# Mutating a minibinder against a Bacteroidota PD(D/E)XK endonuclease domain-containing protein

The target is a PD(D/E)XK endonuclease domain-containing protein from Bacteroidota.

Target sequence: MNNQFPNEHLYFGKAGHLFVMSEFLLRGWNVAIPEVDVGDDIFVVKDFNGELVRVQVKTSKAIYLKNGGYTAQFKLSLKQLRDSIKEVSYVLVVREIENWNQPIIIDQETLLGLYENQSSGSEYKDNLTLRLTFKNGKVTNKQIDLTEYQNNFEDFIIF

Starting minibinder sequence: MKITVDPFYDDDDELASALVAIDDGDDDDEDKVITIYFDKDEDKLDVFITNVDTDDSTSFTIKL

The predicted pose of the binder on its target:
């Protein structure tokens, strides 16, 4: 699909940000955009106790497969993934034809373990390329089943 | 035949890679995707062709 207007990828990324912020609001977490723009980071805050989580949102478009389902690719920084001090939770969302899919939520430590111990994703220079396939009710990367992370807000239960 | 291209940009909004899918209309063919990385420092393209169902991949480099 050709771009429909200038800088479309920037608007697409922001749309994904807003969708994810809306999903957190529905689950009782307050949301904020940091004043210093260092990428796709948003802050989600549990107002009850002040707990703050840095969230990095990655967006991609669905590429539909001939044999059913779709695939989508994400680029993640290996520098960020290995940063044990400024950890994030990753939220990966895919734009289907008329909607965003159910987000994939994976904390940084878990994703690093999938990469280092199970060879999830593919390294290219300083980035991890993560291509997810959504088919038959499952989410996979390289035969690794990631379905448990789909729509899994368990780390954000406010009770 | 349909060709879908999903571009990816780096932090400087410069094109860094693309995912390409080709649907030739033949349902018996396996689904394949092509990932193209644009290496501006080396003036090259690194191309990976991946079978979506098996995750088998081949790669080659095109010097620009």
């Amino acid at each position: 699909m050709n771009n429909q207007f200038p800088n479309e990828h920037l608007y697409f990324g922001k749309a994904g940000h807003l969708f994810v912020m809306s999903e957190f609001l529905l689950r009782g977490w307050n949301v904020a955009i940091p004043e210093v723009d260092v990428g796709d980071d948003i802050f989600v805050v549990k107002d009850f106790n002040g707990e703050l989580v840095r969230v990095q949102v990655k967006t991609s478009k669905a590429i539909y497969l001939k044999n059913g389902g779709y695939t989508a690719q994400f680029k993640l920084s290996l520098k960020q993934l290995r940063d044990s001090i400024k950890e994030v939770s990753y939220v990966l969302v895919v734009r289907e034809i008329e909607n965003w899919n159910q987000p994939i939520i994976i904390d940084q430590e878990t994703l690093l373990g999938l990469y280092e111990n199970q060879s999830s994703g593919s390294e290219y220079k300083d980035n991890l390329t993560l291509r997810l396939t959504f088919k038959n009710g499952k989410v996979t990367n390289k035969q690794i089943d990631l379905t448990e992370y789909q729509n899994n807000f368990e780390d954000f239960i406010i009770f | 035949m349909k060709i879908t291209v999903d571009p990816f940009y780096d932090d400087d909004d410069e094109l860094a890679s693309a995912l390409v899918a080709i649907d030739d209309g033949d349902d018996d063919d396996e689904d394949k995707v092509i990932t193209i990385y644009f290496d501006k420092d080396e003036d090259k393209l690194d191309v990976f062709i991946t079978n979506v169902d098996t995750d088998d991949s081949t790669s080659f480099t095109i010097k620009l």

All structures and binding outcomes here are computed predictions, and none comes from an experiment.

## P7->F

P7->F is predicted to improve binding over the starting design. Neither side chain at this position in the binder's first strand makes a steady contact with the target, and the changes lie elsewhere. Binder D29 moves its backbone hydrogen bond from target K66 to N67, binder D31 settles against N67, and binder V52 meets target T133. Binder Y9 loses its backbone hydrogen bond to target K75.

Proline restricts the backbone and has no amide hydrogen to donate, so removing it may let the strand sit more comfortably, though the contacts do not establish that. This variant becomes the template, the best design so far, on which the next mutation is made.

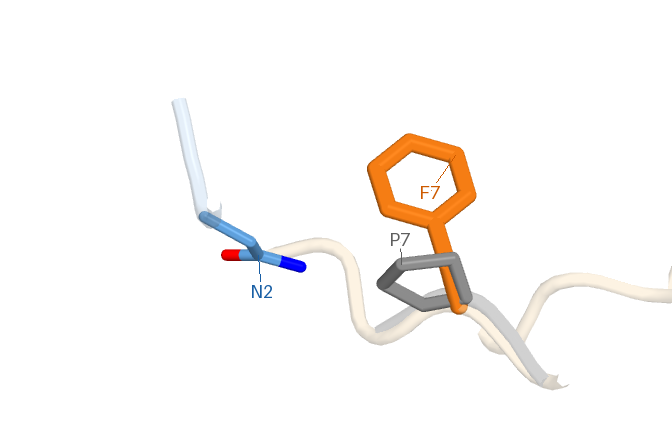
P7->F near target N2, with the old side chain in gray, the new one in orange and target residues in blue. Throughout, dashed lines are the polar contacts of just the one model drawn; the description keeps to bonds found in a majority of the models.

## D13->N

The D13->N variant should bind about as well as the template. D13, in a binder loop, lies against H9 on a target helix and hydrogen-bonds to it. Asparagine keeps a hydrogen bond to H9 and adds one to target N7. The amide seems to stand in for the carboxylate with no net advantage, so D13 stays.

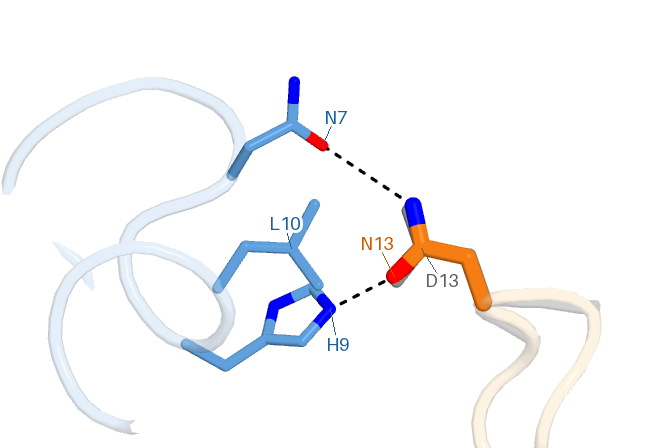
D13->N with target N7, H9 and L10.

## D13->H

Introduced into the template, D13->H leaves predicted binding about the same. Histidine gives up the contacts with target H9 and rests against neighboring L10, while binder V52 loses touch with target T133. That a ring can replace the aspartate so cheaply suggests the hydrogen bond to H9 contributes little. The template is unchanged.

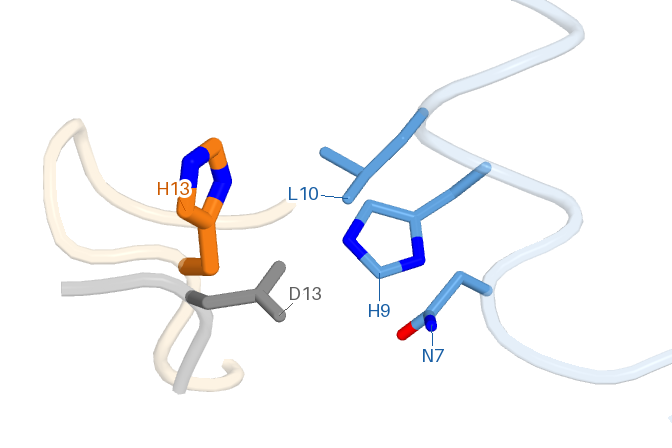
D13->H with target N7, H9 and L10.

## V33->D

V33->D is predicted to weaken binding severely. V33, on the binder's third strand, lies against target R131. The variant cannot be placed reliably on the target, so there are no new contacts to interpret.

An aspartate beside an arginine might look like a salt bridge in waiting, but arginine also offers a nonpolar stem that suits valine. A carboxylate could be costly to bury there, and aspartate is much less favorable in a strand. Either could explain the result, and V33 is retained.

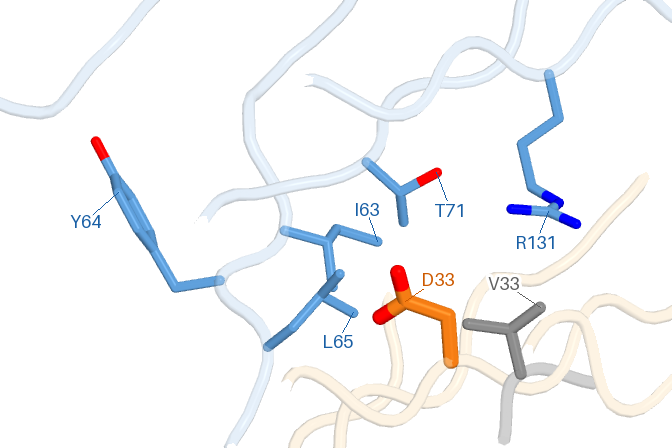
V33->D, with the variant laid onto the template's pose, beside target I63, Y64, L65, T71 and R131.

## T4->Q

The T4->Q variant should bind more tightly than the template. Threonine, in the binder's first strand, contacts target I63. Glutamine keeps that contact, extends to Y64 and hydrogen-bonds to the Y64 backbone. Its extra length plausibly lets it lie along the target strand while its amide reaches the main chain.

Elsewhere, binder Y9 recovers its backbone hydrogen bond to target K75. The predicted gain comes despite the loss of binder L19's contact with target I63, D31's packing against target N67, and D24's salt bridge to target K66. Q4 is carried forward.

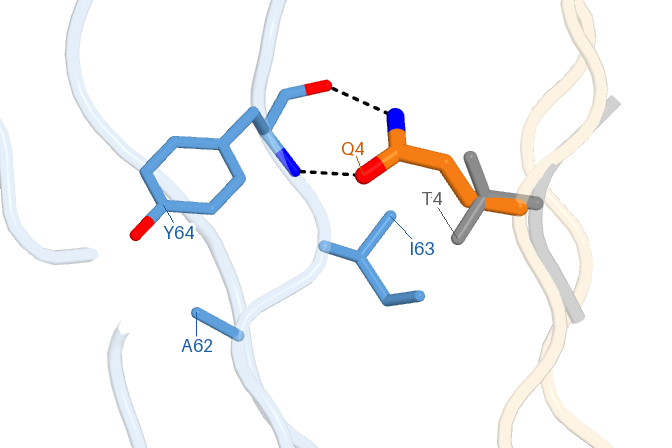
T4->Q with target A62, I63 and Y64.

## F8->Q

Built into the template, F8->Q tightens predicted binding. Phenylalanine, further along the same binder strand, leans against target Q73 but cannot hydrogen-bond through its ring. Glutamine both touches Q73 and hydrogen-bonds to it, and also reaches target K75. This polar patch seems better served by a flexible amide than by an aromatic ring.

The neighboring strand may contribute too: binder A16 now meets K75, and binder L19 contacts target I63 and A72. Binder D13 loses its steady contact with target L10. Q8 joins F7 and Q4 in the template.

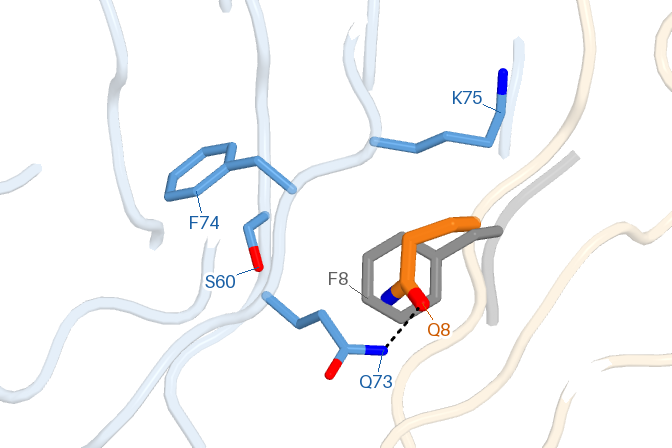
F8->Q with target S60, Q73, F74 and K75.

## L19->N

L19->N is expected to weaken binding sharply. From the binder's second strand, leucine nestles among target I63, A72, Q73 and R131. Asparagine still touches Q73 and forms a hydrogen bond to R131, but abandons I63 and A72.

The effects spread. Binder Q8 loses its hydrogen bond to target Q73, D6 loses its bond to the target K61 backbone, and F7 slides from target N2 to M1. Binder T35 gains a hydrogen bond to R131 and D39 gains packing against target K125, but these evidently do not compensate. The likely problem is a polar amide in a site that favors nonpolar bulk. L19 stays.

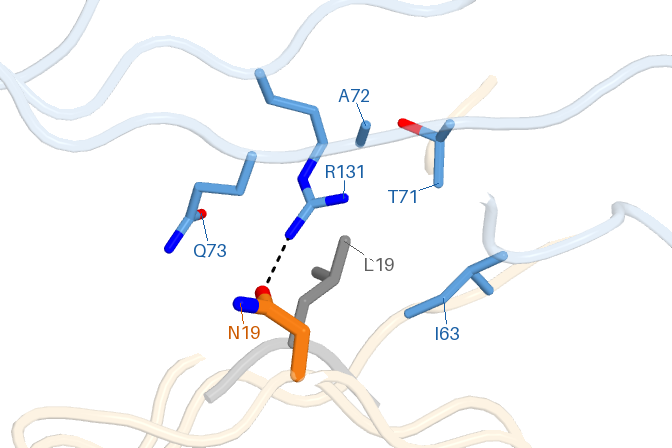
L19->N with target I63, T71, A72, Q73 and R131.

## D13->N alongside Q4 and Q8

The D13->N variant should bind about as well as the current template. Here binder D13 only grazes target H9 and L10. Asparagine sits against both and hydrogen-bonds to H9, while binder F7 loses its contact with target N2. Again, added contacts from this loop position bring no clear predicted benefit, and the mutation is not kept.

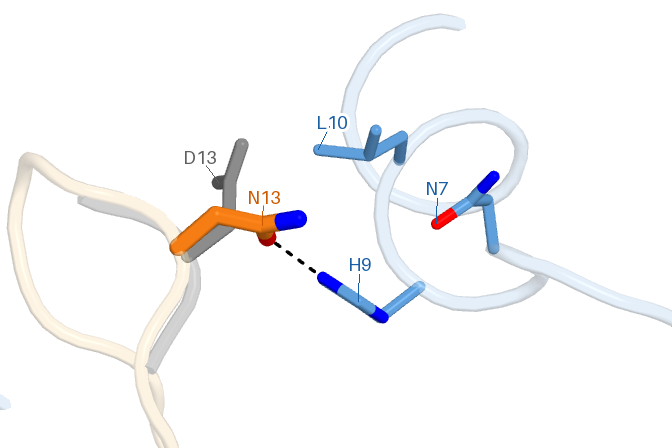
D13->N with target N7, H9 and L10.

## D28->N

Placed in the template, D28->N preserves predicted binding. Neither residue at this binder loop position engages the target steadily. The adjacent D29 switches its backbone hydrogen bond from target N67 back to K66, apparently an even exchange. The charge at position 28 seems dispensable, but removing it gains nothing, so D28 remains.

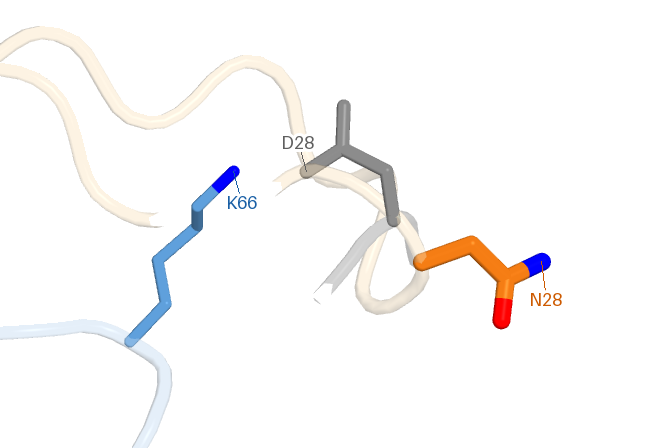
D28->N near target K66.

## S17->Q

S17->Q has no clear effect on predicted binding. Serine, on the binder's second strand, merely brushes target Q73, whereas the longer glutamine reaches K75. Binder Q8 adds a hydrogen bond to the Q73 backbone and the backbone of binder A18 also bonds to Q73, while F7 leaves target N2. The contacts do not explain why these additions bring no advantage. The template keeps S17.

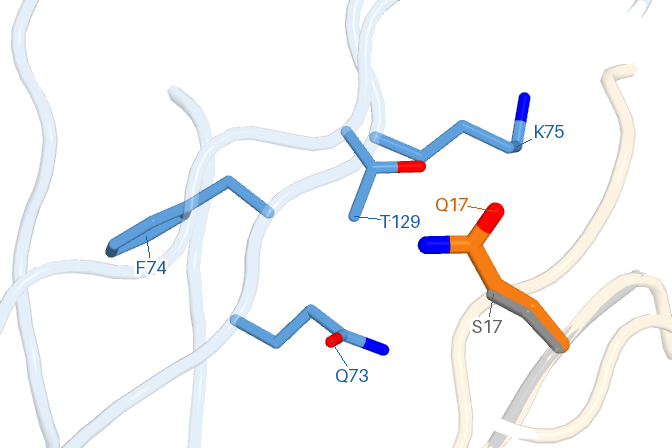
S17->Q with target Q73, F74, K75 and T129.

## V5->I

The V5->I variant is expected to bind about as well as the template. Valine, in the binder's first strand, makes only glancing contact with target I63, and isoleucine lies against target N2. Both are branched, nonpolar residues that suit a strand, and the extra carbon appears to matter little. V5 is retained.

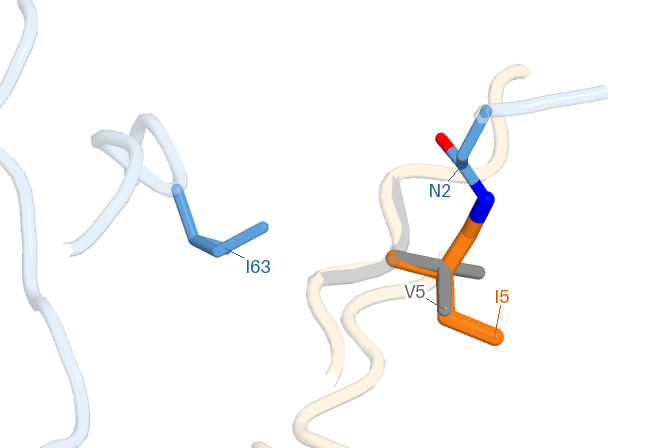
V5->I with target N2 and I63.

## F7->S

Engineered into the template, F7->S leaves predicted binding essentially intact. By this stage binder F7 rests against target N2, and serine has no steady target contact. The ring therefore looks dispensable, which supports the inference that the earlier gain at this position came from removing proline. With no improvement from serine, F7 stays.

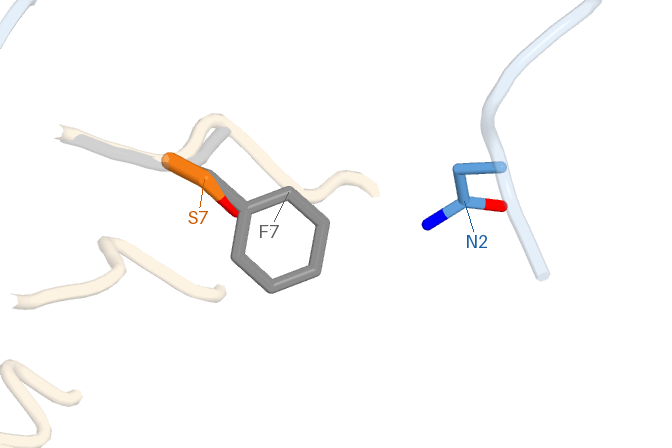
F7->S near target N2.

## L19->G

L19->G is predicted to weaken binding. Glycine retains only fleeting contact with target I63, Q73 and R131, and none with A72, where the binder's leucine engages them all. Binder V52 picks up target T133, and F7 loses target N2.

Both replacements at position 19 give up leucine's nonpolar packing, which probably explains why both fare worse. The penalty is smaller for glycine, perhaps because it leaves a gap without also burying a polar group. The template keeps L19.

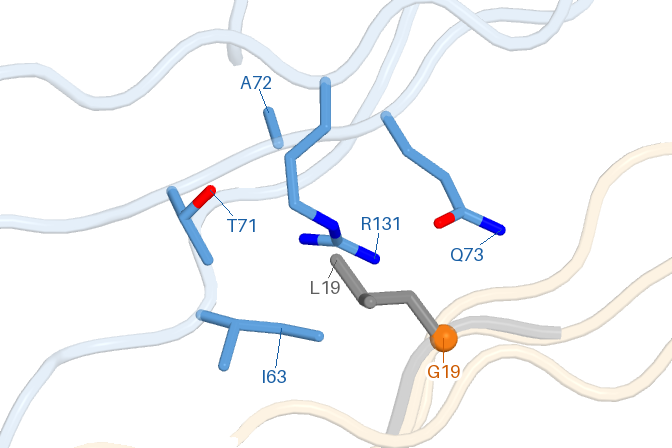
L19->G with target I63, T71, A72, Q73 and R131.

## D23->E

The D23->E variant should roughly match the template in binding. Either acid, on the binder's second strand, lies against target K66, so lengthening the side chain keeps the same charge beside the same lysine without forming a salt bridge. Binder F7 loses its contact with target N2, at no apparent cost. D23 remains.

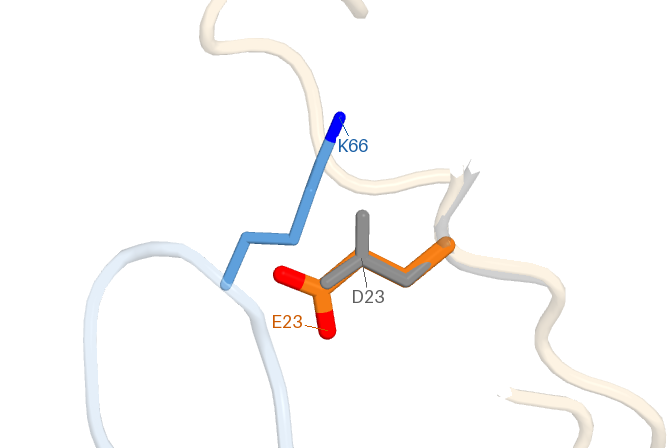
D23->E with target K66.

## D10->A

Made in the template, D10->A maintains predicted binding. Aspartate and alanine at this binder loop position both just skim target K75, and binder F7 gains a contact with target M1. An acid near a lysine need not be a useful partner, and this one seems too loosely engaged to matter. The mutation is not carried forward.

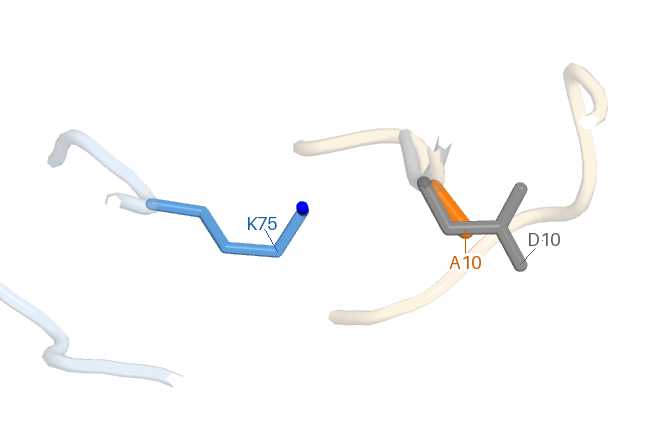
D10->A with target K75.

## D31->E

D31->E makes little difference to predicted binding. D31, in a binder loop, sits against target L65, K66 and N67 and hydrogen-bonds to the backbone of K66 and N67, as well as to the N67 side chain. Glutamate keeps the L65 and K66 contacts and the bonds to the backbone, but loses the other interactions with N67. Binder F7 shifts from target N2 to M1.

The preserved bonds to the target backbone may be what counts here, although no variant removes them to test this. D31 stays.

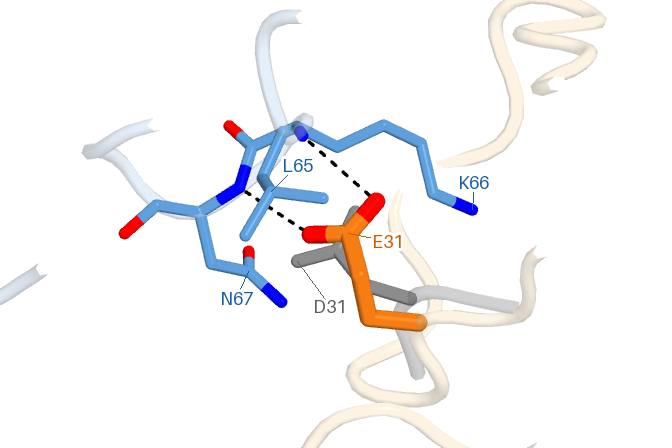
D31->E with target L65, K66 and N67.

## The resulting design

The best design carries T4->Q/P7->F/F8->Q. It is predicted to bind far better than the starting design, and its interface is modelled with confidence.

Final minibinder sequence: MKIQVDFQYDDDDELASALVAIDDGDDDDEDKVITIYFDKDEDKLDVFITNVDTDDSTSFTIKL

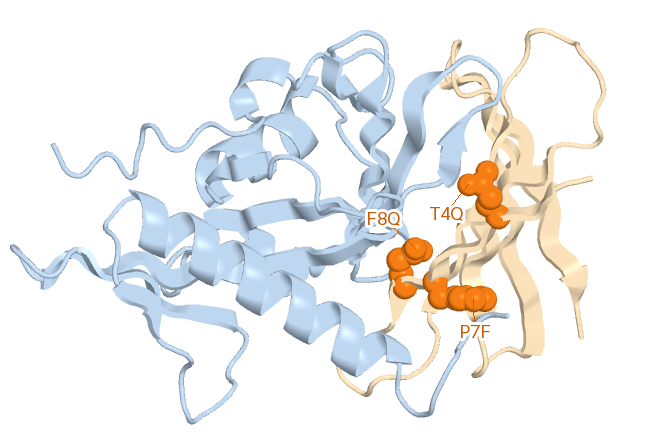
The whole final complex, with the target in pale blue, the binder in pale orange and the side chains that differ from the start as orange spheres.

## What this target wants from a binder

The predictions favor nonpolar side chains at binder positions 19 and 33, with leucine among target I63, A72, Q73 and R131, and valine against R131. Beside these, they favor glutamines on the first strand: Q4 reaching the backbone of target Y64, and Q8 engaging target Q73 and K75. An acid of either length suits position 31, facing the backbone of target K66 and N67.

The modelled interface also includes hydrogen bonds from binder D6 to target S60 and K61, T35 to Q73, Y37 to T129 and D46 to Y124, along with salt bridges from binder D39 to target K125 and D53 to K135. These binder positions are never mutated, so their importance is untested.

Binder positions 5, 10, 13, 17, 23 and 28 tolerate the substitutions tried, and extra contacts there bring no clear predicted gain. The predictions argue against proline at 7, aspartate at 33, and asparagine or glycine at 19. Around target R131 in particular, they favor keeping nonpolar packing over trading it for a polar partner.